The target was an AsnC/Lrp ligand binding domain-containing transcription regulator from Rhodobacterales: MSTCVFIQIRCKPGTTYKVAEEIALREIHSELYSTSGEYDLLMKLYIPGDEDVGKYINDHLLVIENIERSLTTMTFKVF

The starting binder was an antibody Fv: VH: QVQLVQSGAEVKKPGASVKVSCKAFGYTFTDHHMHWVRQAPGQGLEWVGWILPETGLTNYAQKFQGRVTMTRDTSISTAYMELSRLRSDDTAVYYCARRSKEDYGLDIWGQGTMVTVSS VL: DIQMTQSPSSVSASVGDRVTIACRASESVSRSLNWYQQRPGKAPQLLIYAASNLESGVPSRFSGSGSGTDFTLTINSLQPEDFATYYCQQRFSLPRTFGGGTKLEIK

Co-folded model of the target and the binder:
């Protein structure tokens, strides 16, 4: 069983499409969108239920170059 | 019903090319990487590559680099794999397989397309 | 490329037996390891994702374990439909690679 998580990603200026391509190459995302505001990308992903969420994100996402910040939002219930 | 339906069996001579199609039904085609995996008679599974239909981004196993081209037509929810300069050891069943958005495994497979390369 | 080595290449067992199949990666794949079942003449089917998580609809007699380089698939109380070939696959890095397969045959 997997946990649904949303991650907002802020990229170094001019690198948003490079980061998005790397996410796709690594097959990390369930859904991925460019966004306006303080963050450049919004990613929906599923993390296996027996994984540490922080470690999973560090190992799979935060190794990607040009990510300046990320904000993880855990989800609990779908309406 | 979510399913992948592939084109029919092909018989080719060495040096020719083959293009296998894989039509998706019952899900949003552009949301899921499409993988291609082959299996020679009596042998194991071999990953050929994938395409992300939304962007056309591809990645190929080094063994097939320069001989394989993966494309898609999003208007008809169809992925294609073309393998050129065929040799007898390309004889195999070629599968397309969808990547799940939830567990990232290959959760839906086509029925397979037999490609036979013989002189 | 990360090489995946399965052992044994084949195993003979009886209905009701417990069988363990090993998969070893040439370098760490963390928990990014899937197991597929392929019955004769059929396309593969996903059994286990992320080392130990059962795909929806997979019987609880299947279990997976491991992390890093050493992984196992265990089948408790074999059923007739479990006689098939089993493949591990890593999705930690590109290119994706499969193990050579383990054929489970009826004794």
């Amino acid at each position: 069983m997997s946990t649904c998580v949303f991650i907002q990603i802020r990229c170094k200026p001019g690198t948003t499409y490079k980061v998005a391509e790397e996410i796709a190459l690594r097959e990390i995302h369930s859904e991925l969108y460019s966004t306006s505001g303080e963050y450049d990308l919004l990613m929906k992903l599923y993390i296996p239920g027996d994984e540490d969420v922080g470690k999973y994100i560090n190992d799979h996402l935060l190794v990607i170059e040009n990510i300046e910040r990320s904000l993880t939002t855990m989800t609990f219930k779908v309406f | 019903q979510v399913q992948l339906v592939q084109s029919g069996a092909e018989v080719k001579k060495p040096g020719a090319s083959v293009k296998v199609s894989c039509k998706a039904f019952g899900y949003t085609f552009t949301d899921h990487h499409m993988h291609w995996v082959r299996q020679a008679p009596g042998q194991g599974l071999e990953w050929v590559g994938w395409i992300l239909p939304e962007t056309g981004l591809t990645n190929y196993a080094q063994k097939f680099q320069g001989r394989v081209t993966m494309t898609r037509d999003t208007s008809i929810s169809t992925a294609y794999m073309e393998l050129s300069r065929l040799r007898s050891d390309d004889t195999a069943v070629y599968y397309c397989a969808r990547r799940s958005k939830e567990d990232y495994g290959l959760d839906i497979w086509g029925q397979g397309t037999m490609v036979t390369v013989s002189s | 490329d990360i090489q995946m080595t399965q052992s044994p290449s084949s195993v003979s067992a009886s209905v009701g037996d417990r069988v363990t199949i090993a998969c070893r990666a040439s370098e760490s794949v963390s928990r990014s390891l899937n197991w597929y079942q392929q019955r004769p003449g059929k396309a593969p089917q996903l059994l286990i994702y992320a080392a130990s998580n059962l795909e929806s609809g997979v019987p609880s007699r299947f279990s997976g374990s491991g992390s890093g380089t050493d992984f196992t698939l265990t089948i408790n109380s074999l059923q007739p439909e479990d006689f098939a070939t089993y493949y591990c696959q890593q999705r930690f890095s590109l290119p994706r690679t499969f193990g050579g397969g383990t054929k489970l045959e009826i004794k």

Binder residues carry HC or LC for heavy or light chain, and all other residues are the target's. Numbering is sequential along each chain, not by an antibody scheme. All structures and outcomes here came from computational prediction, and none was measured experimentally.

The site centered on a target loop containing E27, which was surrounded by HC H33, H35, W50 and R99 and by LC R91 and R96. HC CDR2 lay against the target helix carrying E21 and L25, HC CDR3 reached the strand residues S30 and Y46, and the light chain met the acidic pair D50 and E51. Each candidate was compared with the parent sequence, meaning the best design up to that point.

## Candidate 1: LC 53 and 96

Combining N to I at LC position 53 with R to Y at LC position 96 was computed to be unfavorable. Isoleucine gave up a hydrogen bond to target D50 and rested against M1 instead. Tyrosine still hydrogen bonded to E27 but could not replace arginine's salt bridge. Other light chain links to D50 and E51 also disappeared, so poorer pairing with the target's acids was a plausible cause.

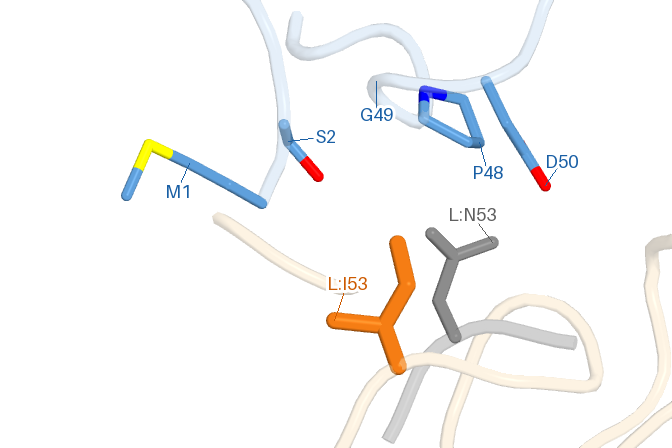
N to I at LC position 53 near target M1 and D50, with the old side chain gray, the new one orange and target residues blue. Only one of the repeated predictions is pictured each time, with dashes for its possible hydrogen bonds; some don't hold up in repeat predictions, and the text doesn't count them.

## Candidate 2: LC 30

With S to L at LC position 30, the design ranked far lower. The CDR1 serine had no consistent target contact, and the mutant could not be placed reliably, leaving the drop unexplained.

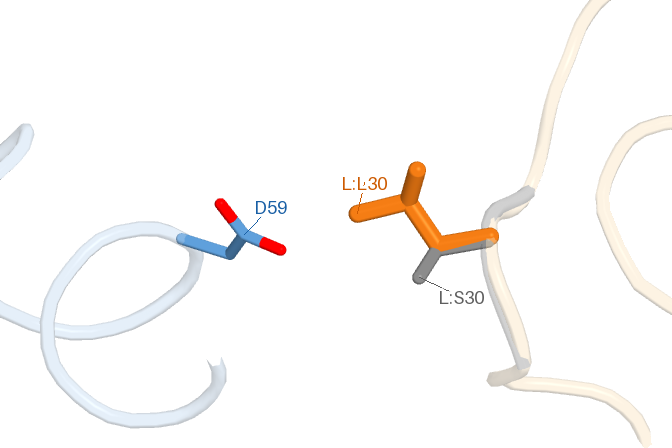
S to L at LC position 30, overlaid on the parent pose near target D59.

## Candidate 3: HC 52 and LC 96

L to E at HC position 52 plus R to W at LC position 96 left the ranking about level. HC position 52 only grazed the target either way. Tryptophan lost the salt bridge to E27 but hydrogen bonded to it and lay against both R26 and E27. HC R99 picked up its own salt bridge to E27, which may have compensated. Neither mutation was kept.

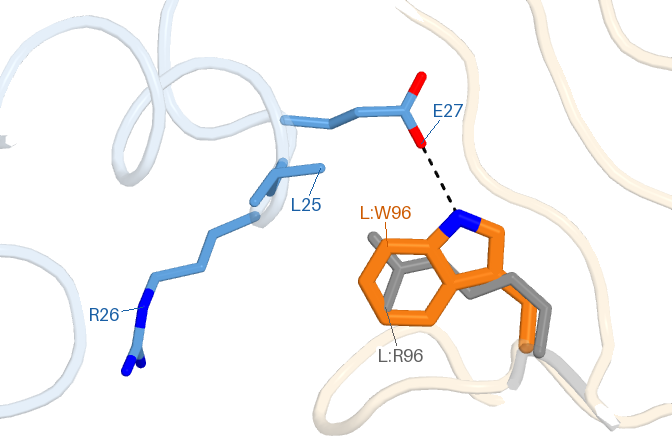
R to W at LC position 96, beside target L25, R26 and E27.

## Candidate 4: HC 99

The mutant with R to A at HC position 99 was predicted to bind worse. This CDR3 arginine had hydrogen bonded to the target backbone at E27 and H29. Alanine, short and without side chain donors, hardly reached E27, and HC K101 also lost its salt bridge to E31.

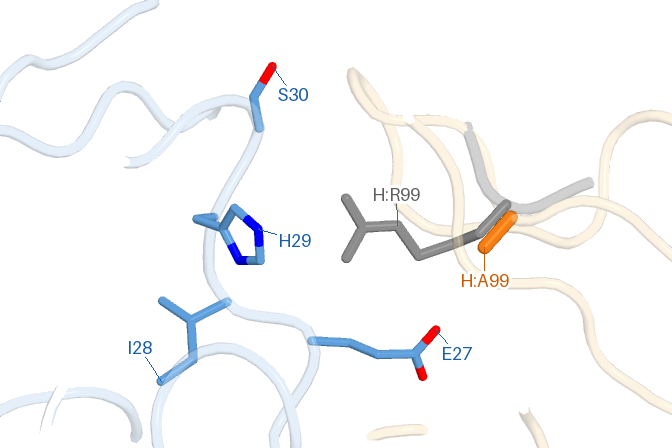
R to A at HC position 99, with target residues E27 through S30.

## Candidate 5: HC 104

Y to H at HC position 104 made little computed difference and was not retained. Tyrosine had contacted target I28 and H29 and bonded to the backbone of I28 and Y46, whereas histidine bonded to S2. New interactions from HC R99 to I28 and from LC R91 to the E27 carboxylate may have offset the losses.

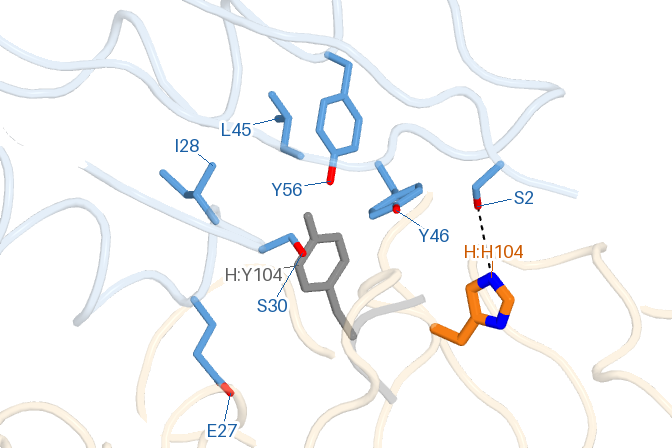
Y to H at HC position 104, among target S2, I28, S30 and Y46.

## Candidate 6: LC 96

On its own, R to Y at LC position 96 was computed to be strongly unfavorable. It removed a positive partner of target E27, and no dependable pose emerged. Lost charge probably contributed, although tryptophan had been tolerated here alongside a second mutation.

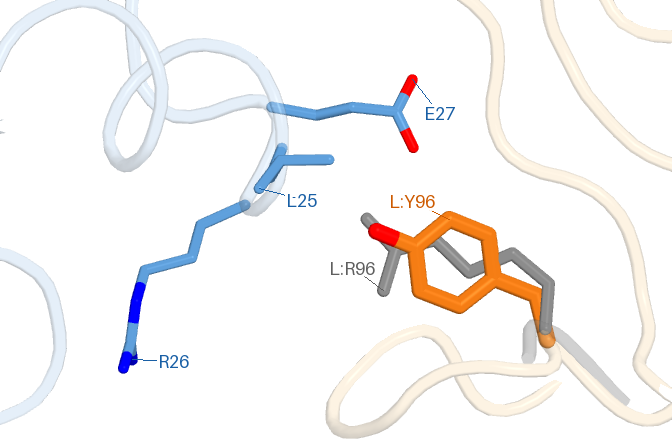
R to Y at LC position 96, superimposed on the parent pose by target L25, R26 and E27.

## Candidate 7: LC 52 and 96

Pairing S to G at LC position 52 with R to Y at LC position 96 ranked lower than the parent sequence. The original side chains had supplied a hydrogen bond to target D50 and the salt bridge to E27. The new complex was too uncertain to show what either replacement did.

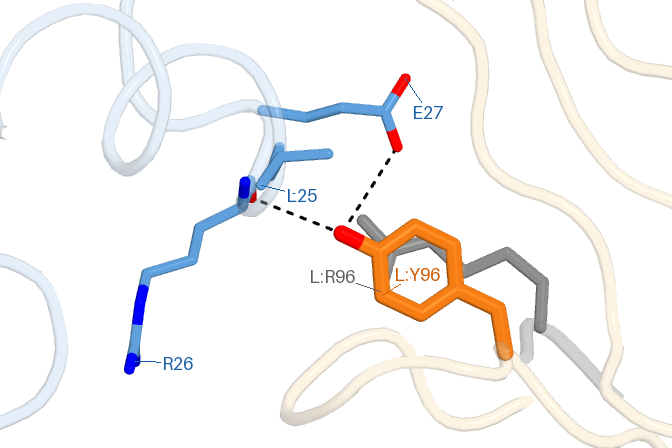
R to Y at LC position 96, with target L25 through E27.

## Candidate 8: HC 31 and 33

D to T at HC position 31 together with H to R at HC position 33 was predicted to bind much worse. The aspartate had only brushed target S30, while the histidine had bonded to the A24 backbone and leaned on E27. Arginine may have fitted that spot poorly, but with two mutations and no trustworthy pose, the cause stayed open.

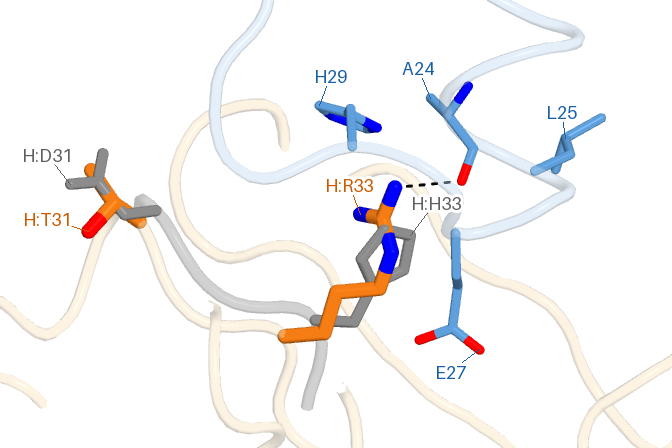
D to T at HC position 31 and H to R at HC position 33, near target A24, E27 and H29.

## Candidate 9: HC 33

H to Y at HC position 33 was computed to be favorable and entered the parent sequence. Tyrosine preserved the hydrogen bond to the target A24 backbone and extended the packing from E27 alone to A24, E27 and H29. HC W50 also gained a hydrogen bond to E27. The larger ring likely covered the loop better while still offering a donor.

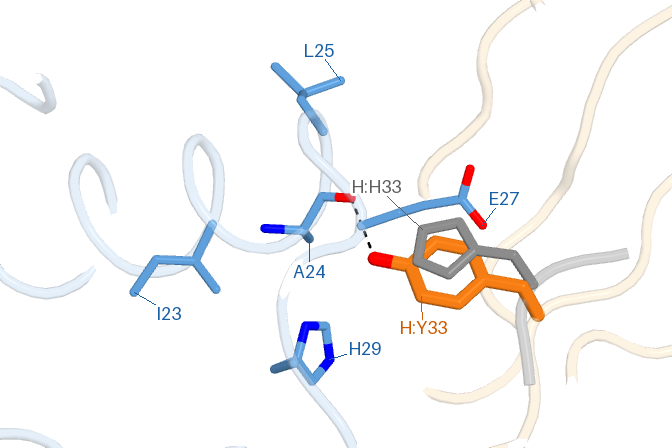
H to Y at HC position 33, alongside target A24, E27 and H29.

## Candidate 10: LC 32

After S to T at LC position 32, the design ranked much lower. Serine had made only glancing contact with target H60. Threonine's extra methyl might have crowded the area, but there was no reliable pose to confirm that.

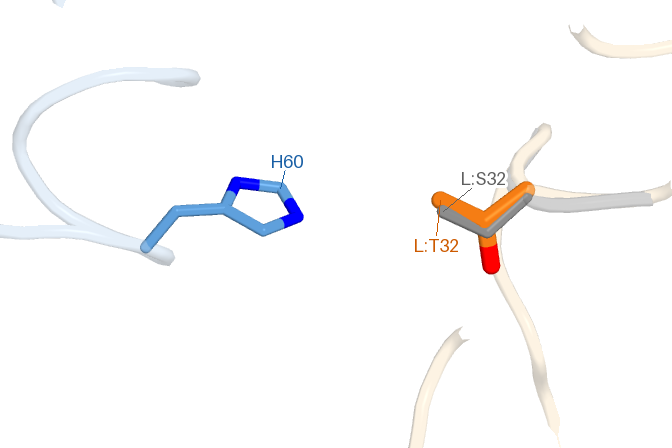
S to T at LC position 32, laid over the parent pose near target H60.

## Candidate 11: HC 101 and LC 96

Predicted binding was essentially unchanged by K to L at HC position 101 with R to K at LC position 96, and neither was carried forward. Leucine kept the main chain hydrogen bond to target S30 and exchanged the E31 salt bridge for packing against S30. Lysine maintained the salt bridge to E27, as expected for a conserved charge.

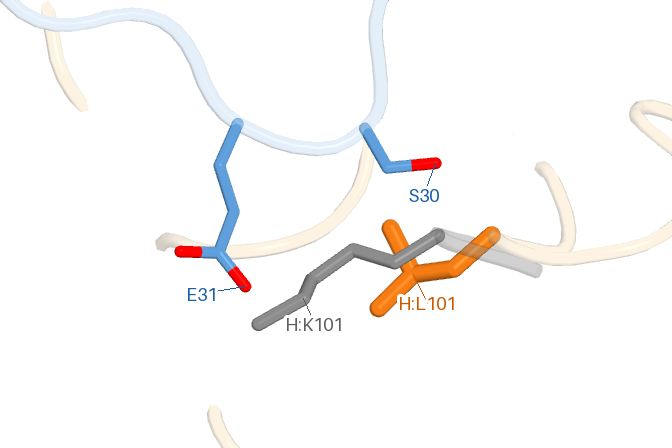
K to L at HC position 101, next to target S30 and E31.

## Candidate 12: HC 57

L to K at HC position 57 was computed to be unfavorable. Leucine had lain across target E21, A24 and L25, whereas lysine found no lasting contact, even with a glutamate nearby. This helix face appeared to prefer nonpolar packing.

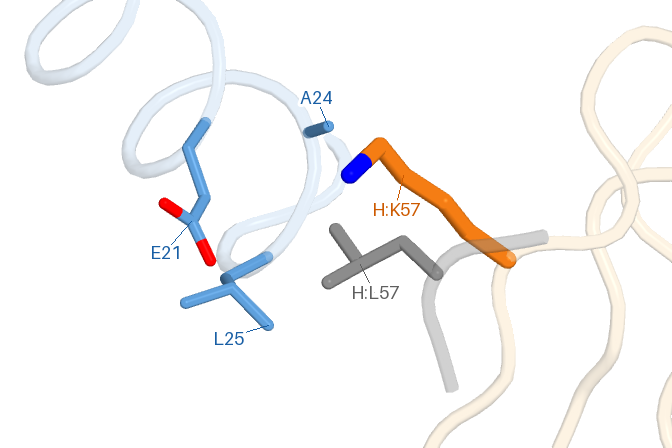
L to K at HC position 57, by target E21, A24 and L25.

## Candidate 13: HC 33

Mutating Y to T at HC position 33 gave a lower rank. Threonine touched and hydrogen bonded to target E27 but lost tyrosine's contacts with A24 and H29, and HC W50 lost its bond to E27. A small polar residue seemed unable to span the same surface.

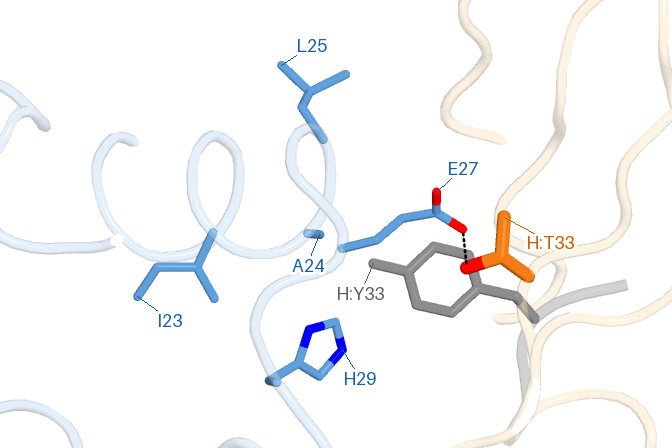
Y to T at HC position 33, with target A24, E27 and H29.

## Candidate 14: HC 101

The design with K to N at HC position 101 was predicted to bind better and became the parent sequence. Asparagine dropped the salt bridge to target E31, kept the main chain bond to S30 and settled against that serine. Leucine had done likewise without a gain, albeit with a second mutation, so the benefit may have come from a new hydrogen bond between HC Y104 and S30.

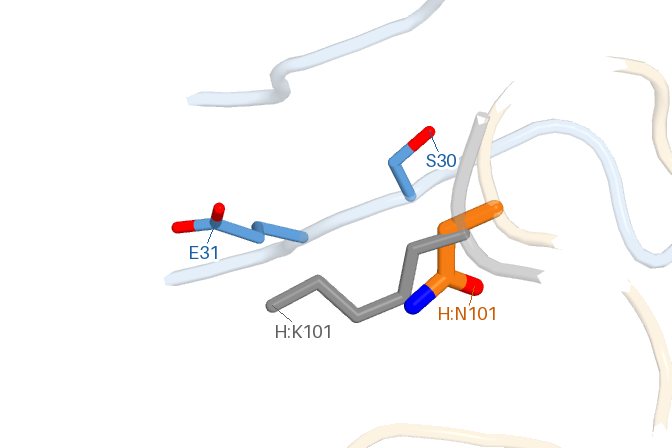
K to N at HC position 101, beside target S30 and E31.

## Candidate 15: HC 35 and 101

H to N at HC position 35 plus N to H at HC position 101 ranked lower. The shorter HC N35 no longer hydrogen bonded to target E27, while HC H101 retained its S30 contacts and added a bond to that residue's backbone. This pointed toward HC position 35 as the problem, though no candidate isolated it.

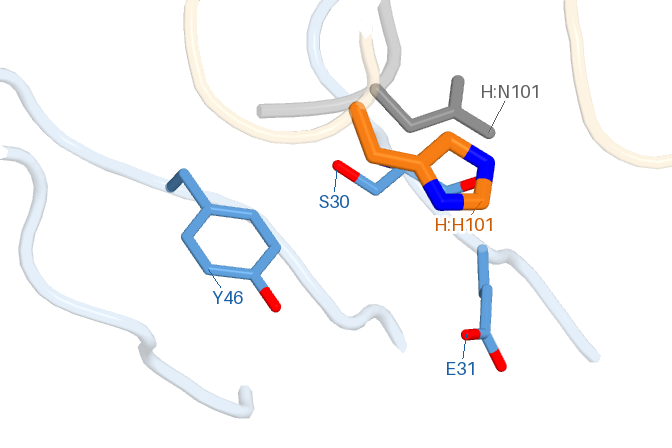
N to H at HC position 101, near target S30, E31 and Y46.

## Candidate 16: LC 94

L to K at LC position 94 was computed to be roughly neutral, so the leucine stayed. It had packed against target L25, whereas lysine only skimmed E22 and L25. New contacts from HC N59 to L25 and from LC F92 to H60 may have made up the difference.

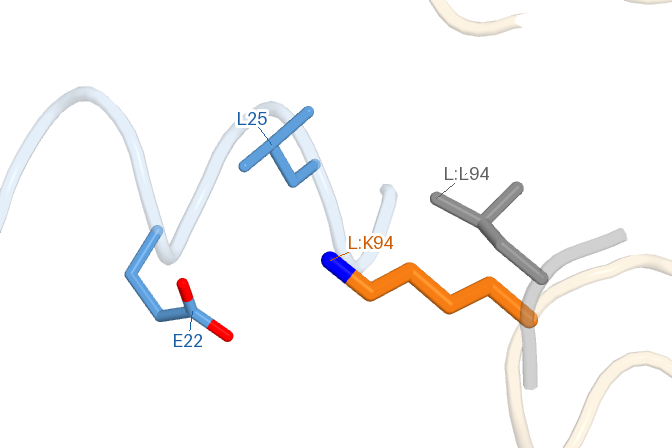
L to K at LC position 94, with target E22 and L25.

## Candidate 17: LC 30 and 32

S to L at LC position 30 combined with S to D at LC position 32 ranked higher, and both were kept. Where the serines had made little or no contact, leucine now rested on target D59, and aspartate packed against and hydrogen bonded to H60. The same leucine had ranked far lower alone in an earlier parent sequence, so its effect seemed to depend on context. The carboxylate, a natural partner for histidine, may have steadied the loop, but it was never tried alone.

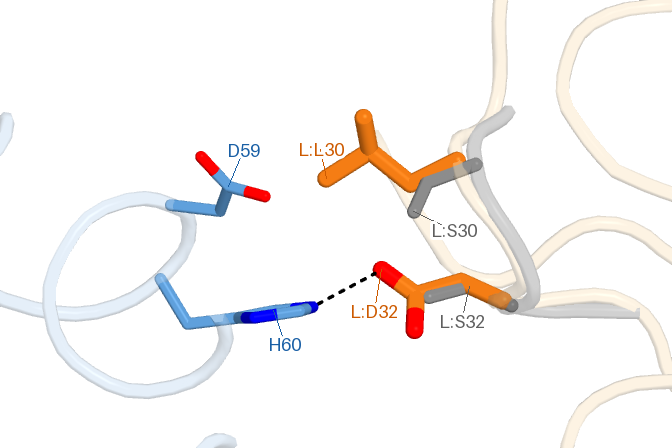
S to L at LC position 30 and S to D at LC position 32, by target D59 and H60.

## The final design

Candidate 17 was the best overall and ranked far higher than the start. It carried H to Y at HC position 33, K to N at HC position 101, S to L at LC position 30 and S to D at LC position 32.

Its sequence was: VH: QVQLVQSGAEVKKPGASVKVSCKAFGYTFTDHYMHWVRQAPGQGLEWVGWILPETGLTNYAQKFQGRVTMTRDTSISTAYMELSRLRSDDTAVYYCARRSNEDYGLDIWGQGTMVTVSS VL: DIQMTQSPSSVSASVGDRVTIACRASESVLRDLNWYQQRPGKAPQLLIYAASNLESGVPSRFSGSGSGTDFTLTINSLQPEDFATYYCQQRFSLPRTFGGGTKLEIK

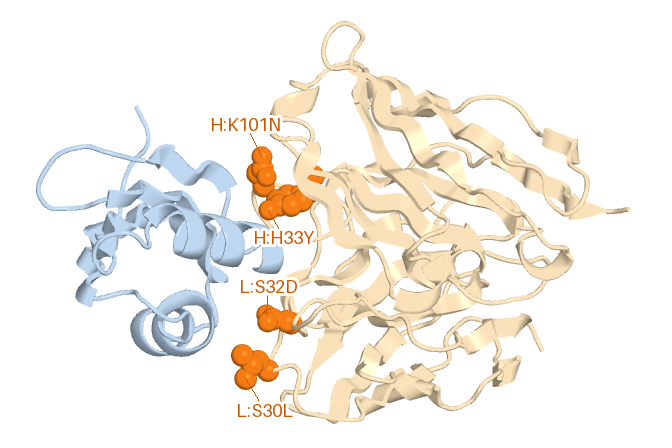
The whole final complex, with the target pale blue, the binder pale orange and the mutated side chains as orange spheres.

The predictions favored surrounding the target E27 loop with hydrogen bond donors, aromatic rings and positive charge. HC H35 and W50 bonded to E27, HC R99 and LC R91 held the loop backbone, and LC R96 supplied a salt bridge. At HC position 33, tyrosine did best, combining broad packing with a bond to A24.

Around that core, they favored leucine at HC position 57 against the helix, asparagine at HC position 101 beside S30, and the LC L30 and D32 pair against target D59 and H60. LC R31, S52 and N53 remained the charged and polar partners of the D50 and E51 patch. HC position 104 tolerated histidine, and LC position 94 tolerated lysine.

The predictions argued against truncating HC R99 or HC Y33, and against lysine at HC position 57, threonine at LC position 32 or leucine alone at LC position 30. At LC position 96, lysine and tryptophan were tolerated in double mutants, but every candidate with tyrosine there ranked lower.